# Editing a nanobody against a Roadblock/LAMTOR2 domain protein

The target is an archaeal Roadblock/LAMTOR2 domain-containing protein.

Target sequence: MSSNFDYIVQQLQAKNPNVTAVAILTLDGQVMYQTDNWNVVPDAPNLISAWREKQPAILVQGIKYSTLSATDERLVATNVSGMGHIIMATARYRALLMAYVTPQGDTQGSYVDVSRAAAQLGAML

Starting nanobody sequence: QVQLVESGGGLVQPGRSLRLSCAASGYTLSRGGVAWYRQAPGKQRELVASILPSGGTKYADSVKGRFTISRDNGKNTVYLQMNSLKPEDTAVYYCNVLGSSYWGQGTQVTVSS

Co-folded model of the target and the binder:
């Protein structure tokens, strides 16, 4: 299971070098996978709530990201001070794939890359 | 436990150079995006330069051509070479693992005649 998560994340990061951290959350707020360069376990329950409620901002590791768009499937948020972006996409409503995108990254292109990775994850769950 | 320690700040005259260092323990800096931010009194913290795990770099427009970010993986250290310093570069400089709560304590850079 974790090696399959590694494969999906490695493909995402190879396609988009500006995706530098990734997590996979259960819909009840548990972390199934996270890259070793962040720890989102304390944030996970609030992240799930923010995604479900389409909250106007989310907090990840103490950094506020203002929501740019939110649907039932995806959430895109950005830090207005240039500290990066968060993209969340559901894996067929079985899990939530969350990615951090550096300030150098293009949010539109990264949105596509993250959405594709979430679809791949959903197909294997 | 992750610690980031900035060093290399100081008081210098306009036109001079400084090299800042950000040394990490408890975290391998090459695994994450690492950035230098700066904060002048009364202003918000702003991104100065960043380096990706892949080695890709980006700079704020105000420092392009004058500042260079680099990484020495053997020393687990990221550097900011600051050339042609100007008074508006005066700030506390912080390093950060991008997207994380891992920050250094900051190092003061003051550019004044």

Every structure and every effect on binding described here is computed rather than measured.

## R31G

In the starting design, our first incumbent, R31 of CDR1 rests against target D36, forms a salt bridge with it and makes a backbone hydrogen bond to target N37. So here's the deal with the R31G variant: it is predicted to bind worse.

No reliable pose emerges. Glycine removes the positive charge and loosens the backbone, and either could explain the loss.

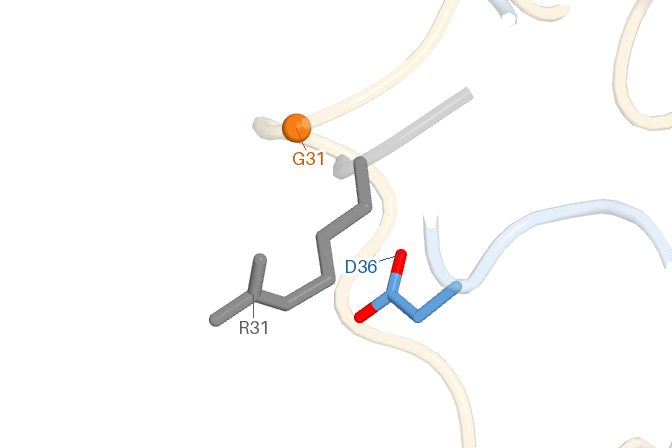
R31G beside target D36, with the old side chain in gray, the new residue in orange and the target in blue. Here and below, any dashes link polar atoms that lie close in one sampled model; a bond that most other predictions lack is treated as absent in the text.

## L52R

L52, in the binder's CDR2, lies against target T102 and Q104. The L52R variant's affinity is estimated to be far lower than the incumbent's.

Its placement on the target is uncertain, but a long, charged arginine probably suits this spot less well than a compact, nonpolar leucine.

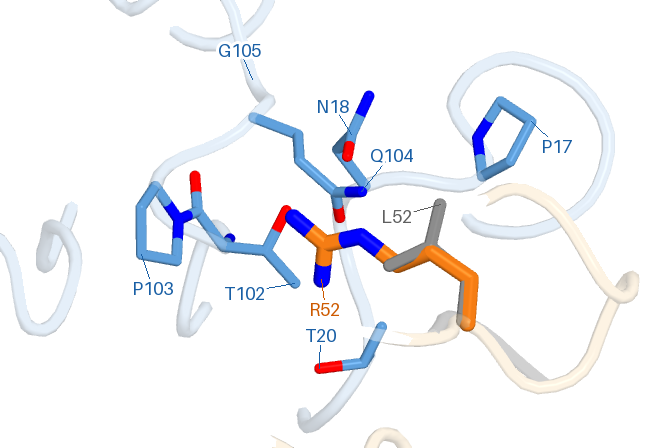
L52R overlaid on the earlier pose, near target P17, T102 and Q104.

## L52F

Phenylalanine now replaces the same leucine beside target T102 and Q104. If the binder takes on L52F, its engagement with the target is expected to be severely impaired.

There is no dependable pose to inspect. Since phenylalanine is also nonpolar, the result suggests that size and shape matter here, beyond hydrophobicity.

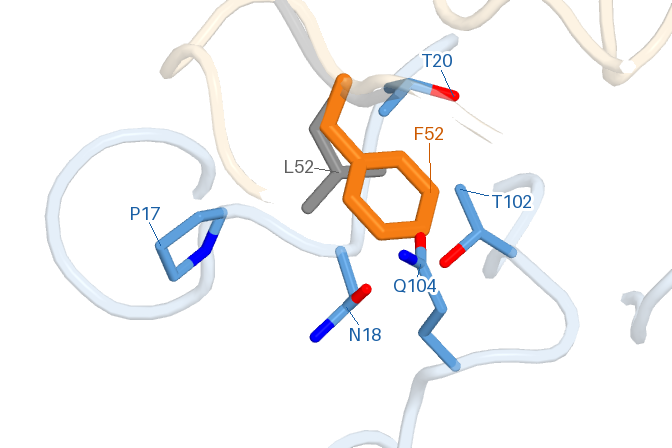
L52F overlaid on the earlier pose, near target P17, T102 and Q104.

## P53Y

Next along CDR2, P53 sits on T20 in a target strand. If P53Y is introduced, binding is predicted to weaken sharply.

The new contacts cannot be assigned. Tyrosine may be too large for the site, and the loop may also miss the backbone restraint of proline.

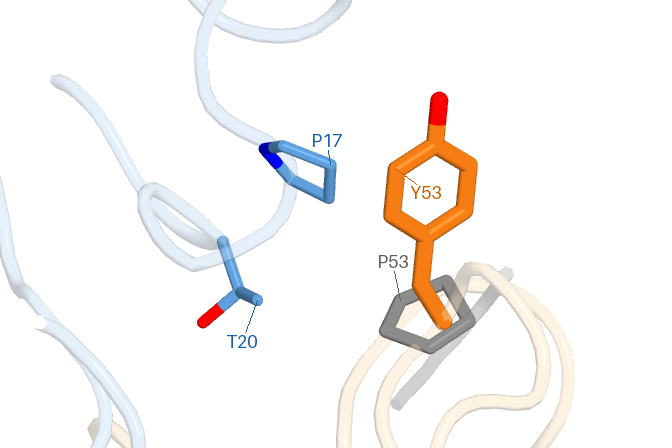
P53Y overlaid on the earlier pose, with target P17 and T20.

## S50N

S50 of CDR2 forms a hydrogen bond with Q104 in a target loop. Here's the deal with S50N: in the prediction, it binds far better.

N50 keeps the bond to target Q104. Elsewhere, binder V97 settles against target N37, while binder G99 loses its backbone hydrogen bond to target Q61. The longer amide side chain may meet the glutamine at a more comfortable distance and let the binder reseat, though the contacts alone do not explain so large a gain. This variant becomes the incumbent, and S50N is carried forward.

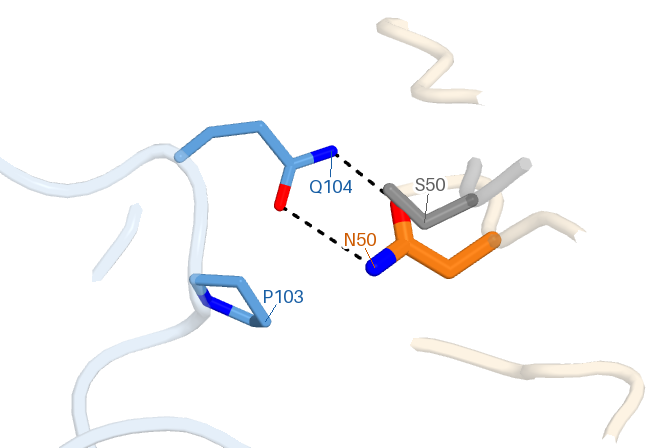
S50N with target P103 and Q104.

## R31D, K58N and G99Q

Binder R31 pairs with target D36, and K58 of CDR2 leans on target Q104. G99 of CDR3 only grazes target W38, Q61, I63, Y65 and Y100. With R31D, K58N and G99Q together, affinity is estimated to fall far below the incumbent's.

The pose is unresolved, and no single edit can be blamed. Aspartate could repel target D36, and glutamine could crowd the space around the former glycine.

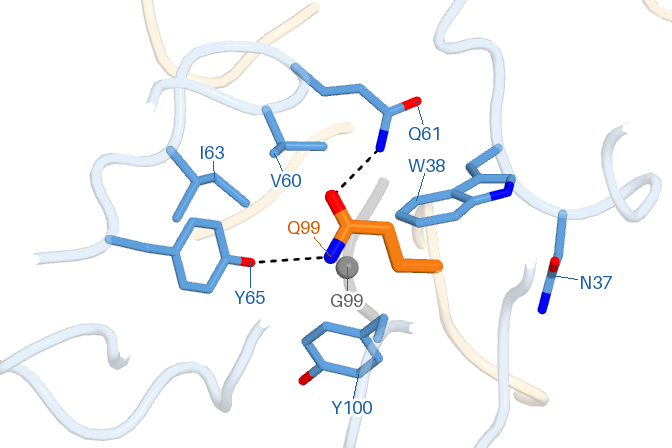
G99Q among target W38, Q61, I63, Y65 and Y100.

## L52F alongside N50

With N50 in place, binder L52 rests on target T102. If this incumbent takes on L52F, its modelled engagement is greatly impaired.

Again the binder cannot be placed reliably. The same result with either serine or asparagine at position 50 suggests that the ring itself fits poorly.

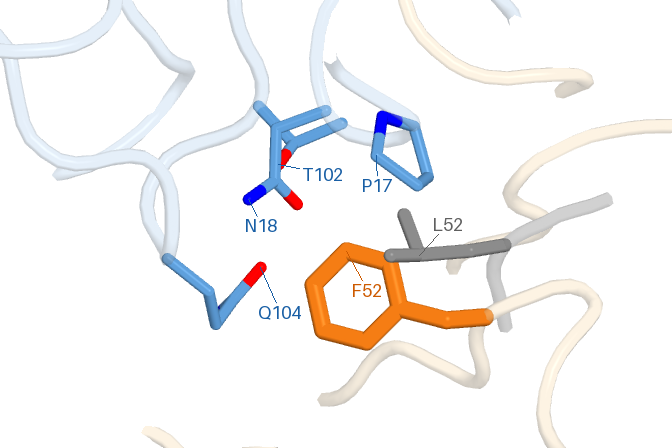
L52F with target P17, N18, T102 and Q104.

## L98I

L98 of CDR3 lies against Y100 in a target strand. If L98I is introduced, binding is expected to weaken greatly.

No trustworthy pose shows why. Isoleucine matches leucine in size but branches closer to the backbone, which may hinder the loop or spoil the fit against the target's tyrosine.

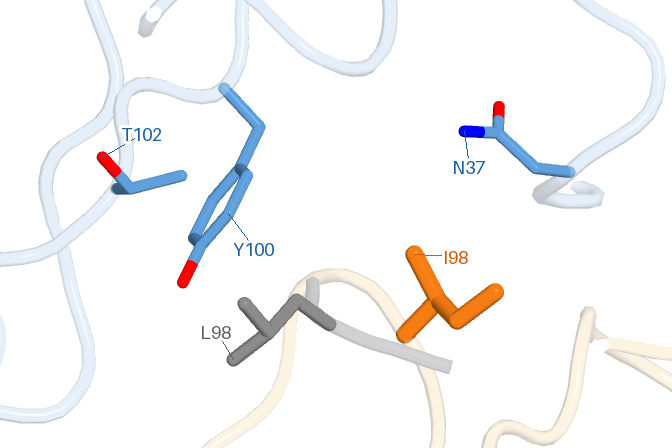
L98I with target N37, Y100 and T102.

## G33H

G33 of CDR1 makes only glancing contact with target T20. The deal with the G33H variant is that it is predicted to bind much worse.

Its contacts are unknown. A glycine that contributes little directly can still allow a close approach, which a histidine ring would plausibly block.

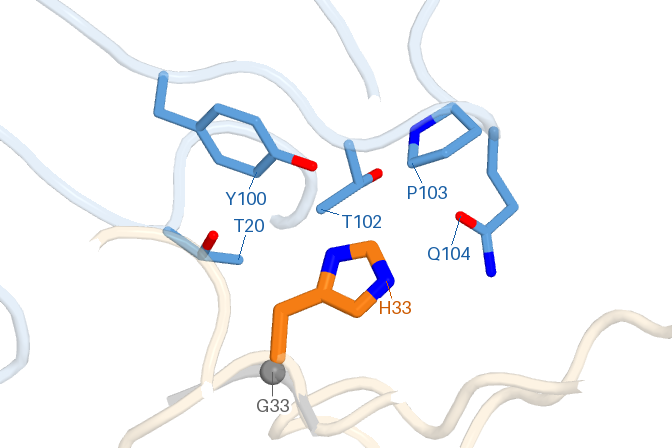
G33H overlaid on the earlier pose, near target T20, Y100 and T102.

## R31H, T57H and G99F

Binder R31 makes the salt bridge to target D36, T57 of CDR2 brushes target Q104, and binder G99 skims the target patch around W38, Y65 and Y100. The affinity of the variant with R31H, T57H and G99F is estimated to be far lower than the incumbent's.

Without a clear pose, the causes remain guesses. Histidine is mostly neutral and so a weak partner for aspartate, and phenylalanine may lack room despite its aromatic neighbours.

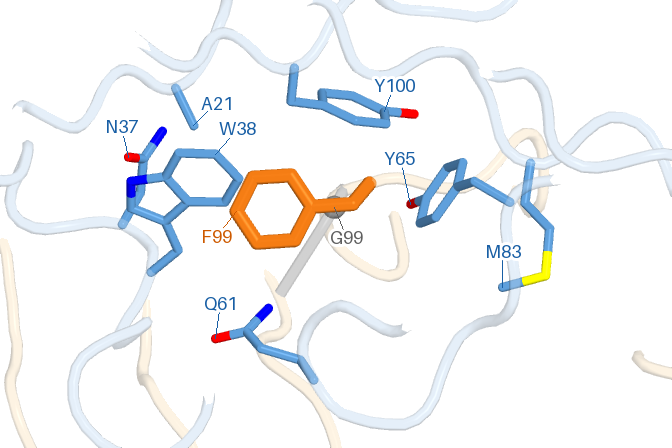
G99F among target W38, Q61, Y65 and Y100.

## S100Y

S100 of CDR3 sits against W38 in a target loop. If the binder takes on S100Y, its engagement is predicted to be badly impaired.

The new tyrosine contacts target W38 and Q61 and hydrogen-bonds to the backbone of target N37, but the pose shifts. Binder R31 gains a backbone hydrogen bond to target N37, and binder L47 and S101 meet target Q104 and I63, respectively. Meanwhile, binder Y27 leaves target D36 and N37, and binder N50 loses its bond to target Q104. The added contacts apparently do not repay those given up.

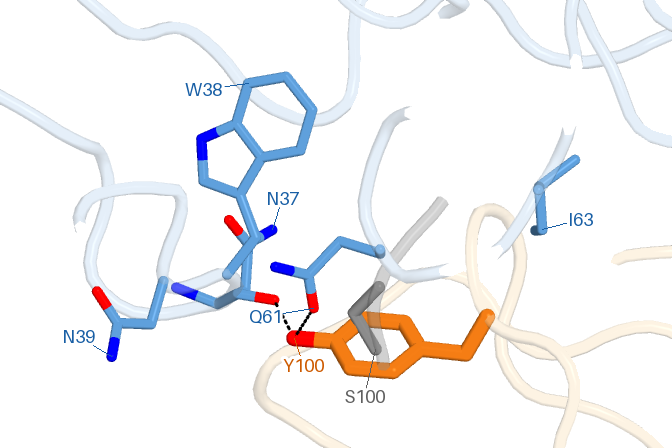
S100Y with target N37, W38 and Q61.

## N50D

Binder N50 is hydrogen-bonded to target Q104. If N50D is introduced, keeping the shape but adding a negative charge, computed binding weakens.

D50 still bonds to target Q104, which binder L47 now touches too. However, binder Y27, L52 and V97 lose their packing against target D36, T102 and N37, respectively. Serine, aspartate and asparagine all make the hydrogen bond, so the advantage of asparagine may lie in combining reach with a neutral group that is easier to bury.

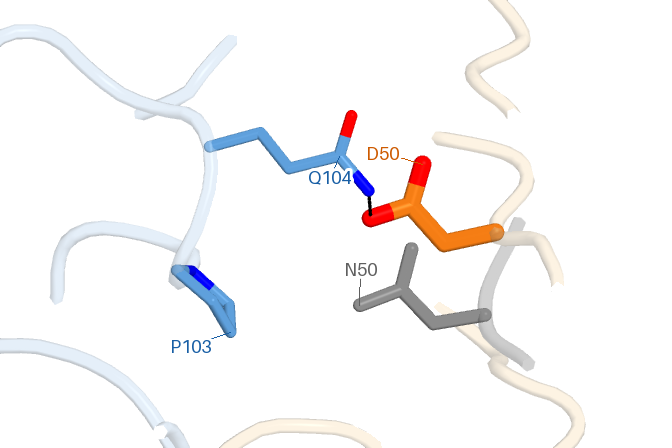
N50D with target P103 and Q104.

## R31T, L52I and L98P

Binder R31 pairs with target D36, while binder L52 and L98 rest on target T102 and Y100, respectively. Here's the deal with combining R31T, L52I and L98P: predicted binding is far worse.

I52 and P98 keep those partners, but T31 hardly reaches target D36. The missing salt bridge is a likely contributor, although altered branching at 52 or a proline-constrained CDR3 could also be costly.

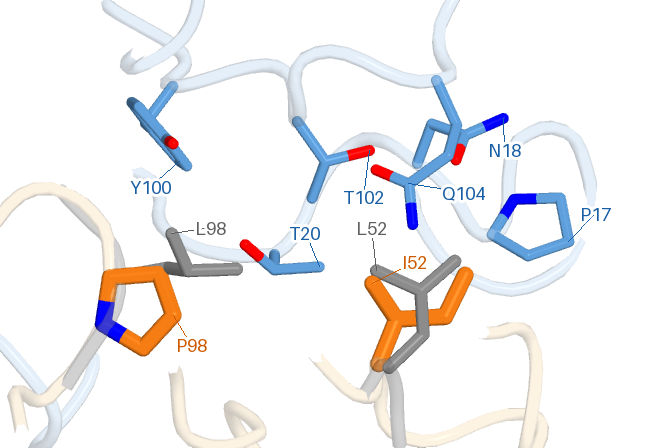
L52I and L98P with target P17, Y100, T102 and Q104.

## G33T, T57P and S100L

Binder G33 and T57 lightly touch target T20 and Q104, respectively, and binder S100 lies on target W38. With G33T, T57P and S100L, estimated affinity is far below the incumbent's.

The variant has no convincing pose. Added bulk at 33 and 100 echoes G33H and S100Y, and proline may distort the backbone at 57, but these effects cannot be separated.

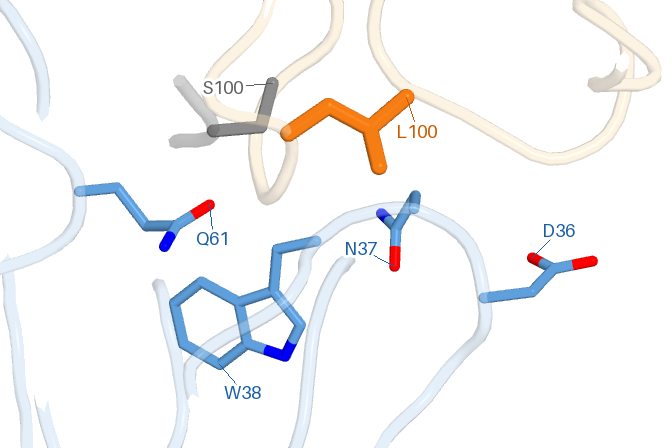
S100L overlaid on the earlier pose, near target N37, W38 and Q61.

## L98I, S100N and S101L

In CDR3, L98 contacts target Y100 and S100 contacts target W38. Binder S101 nestles against target Q61, with both backbone and side-chain hydrogen bonding. If the binder takes on L98I, S100N and S101L, its engagement is expected to suffer heavily.

The new contacts are uncertain. L98I is damaging alone and could account for the result, so we learn little about the other edits, although leucine at 101 cannot make a side-chain hydrogen bond.

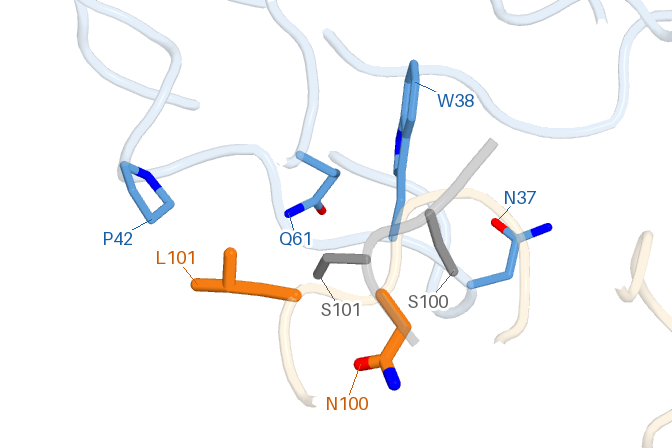
S101L and S100N with target N37, W38, P42 and Q61.

## R31K, K58S and S101R

Binder R31 forms the salt bridge with target D36, binder K58 lies along target Q104, and binder S101 bonds to target Q61. If R31K, K58S and S101R are introduced, binding is predicted to improve.

K31 preserves the salt bridge, and S58 still touches target Q104. R101 gives up the side-chain hydrogen bond to target Q61 but keeps the backbone bond and the packing, and it reaches D43 in a target helix to form a salt bridge. That added charge pair may help, though no edit is tested alone. All three pass into the new incumbent.

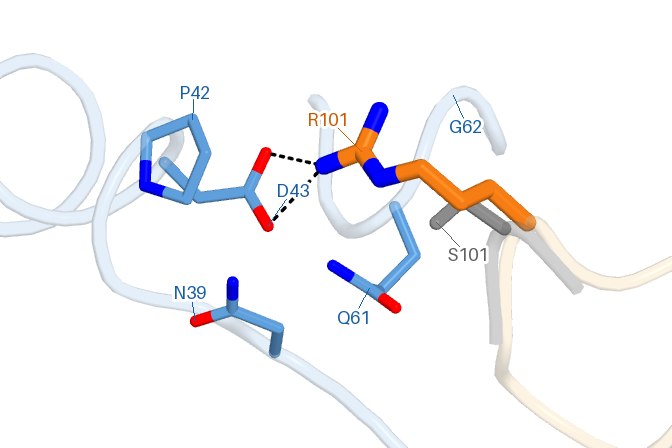
S101R with target N39, D43 and Q61.

## L98M

Binder L98 still rests on target Y100. So here's the deal with the L98M variant: it is computed to bind better than the incumbent.

M98 keeps target Y100 and extends to target T102 and P103. Its flexible, unbranched side chain probably follows this surface in a way that leucine and isoleucine cannot. L98M joins the incumbent.

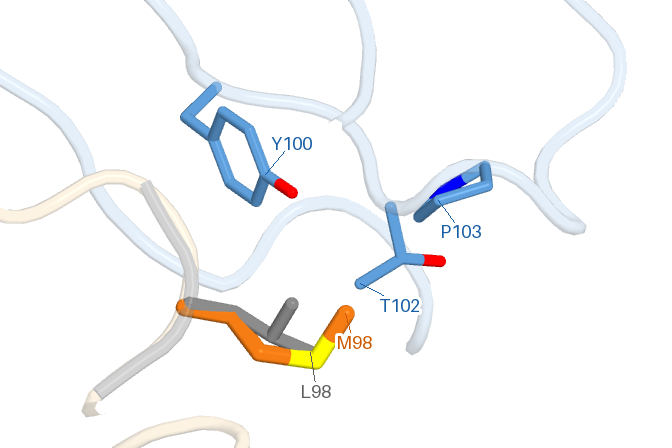
L98M with target Y100, T102 and P103.

## Y102D

Y102 of the binder's CDR3 lies against target N37. The Y102D variant's affinity is estimated to be much lower than the incumbent's.

No pose is reliable. Aspartate removes a broad aromatic surface and may bring negative charge too near the target loop that carries D36, so the loss is chemically plausible. The tyrosine stays.

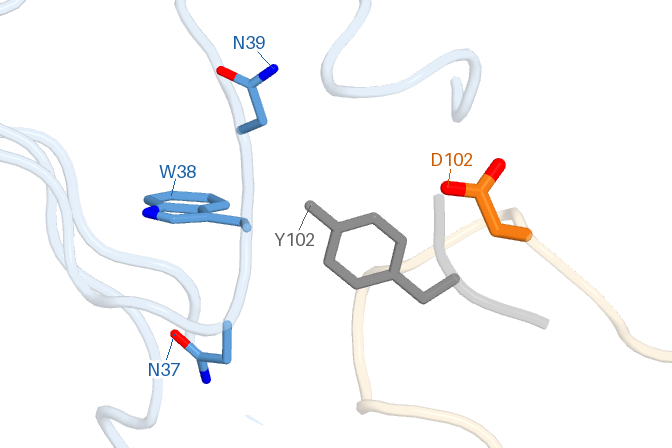
Y102D with target N37, W38 and N39.

## The resulting design

The best design carries R31K, S50N, K58S, L98M and S101R. It is predicted to bind far better than the start, with a confidently modelled interface.

Final sequence: QVQLVESGGGLVQPGRSLRLSCAASGYTLSKGGVAWYRQAPGKQRELVANILPSGGTSYADSVKGRFTISRDNGKNTVYLQMNSLKPEDTAVYYCNVMGSRYWGQGTQVTVSS

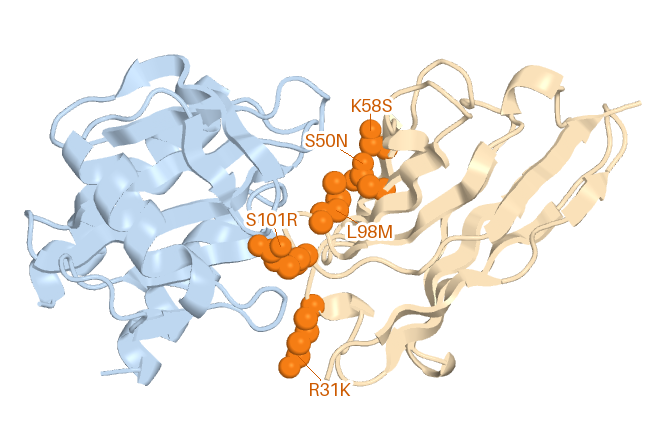
The whole final complex, with the target pale blue, the binder pale orange and the side chains that differ from the start as orange spheres.

## What this target wants from a binder

Around the target loop from D36 to W38, the predictions favor a positive side chain at binder position 31, lysine or arginine, to pair with target D36. Binder Y27, V97 and Y102 cover target N37, and a small serine at binder position 100 fits beside target W38.

Along the target stretch from Y100 to Q104, they favor flexible, nonpolar methionine at binder position 98 and leucine at 52, which also touches target P17 in the final model. The binder's neutral, polar N50 and S58 both hydrogen-bond to target Q104, and its P53 rests on target T20 nearby. In the framework, L47 meets target P103, while Y37 and W103 meet target M83, though no variant tests these positions.

At binder position 101, the favored design has an arginine that packs against target Q61 and keeps a backbone hydrogen bond to it. Its salt bridge to target D43 is absent from the final model, so that pairing is less certain.

The predictions disfavor bulky replacements at binder positions 33, 52, 53 and 100, isoleucine at 98, aspartate at 50 or 102, and loss of the positive charge at 31. Replacing binder T57 or G99 also looks risky, although that evidence comes only from combined edits.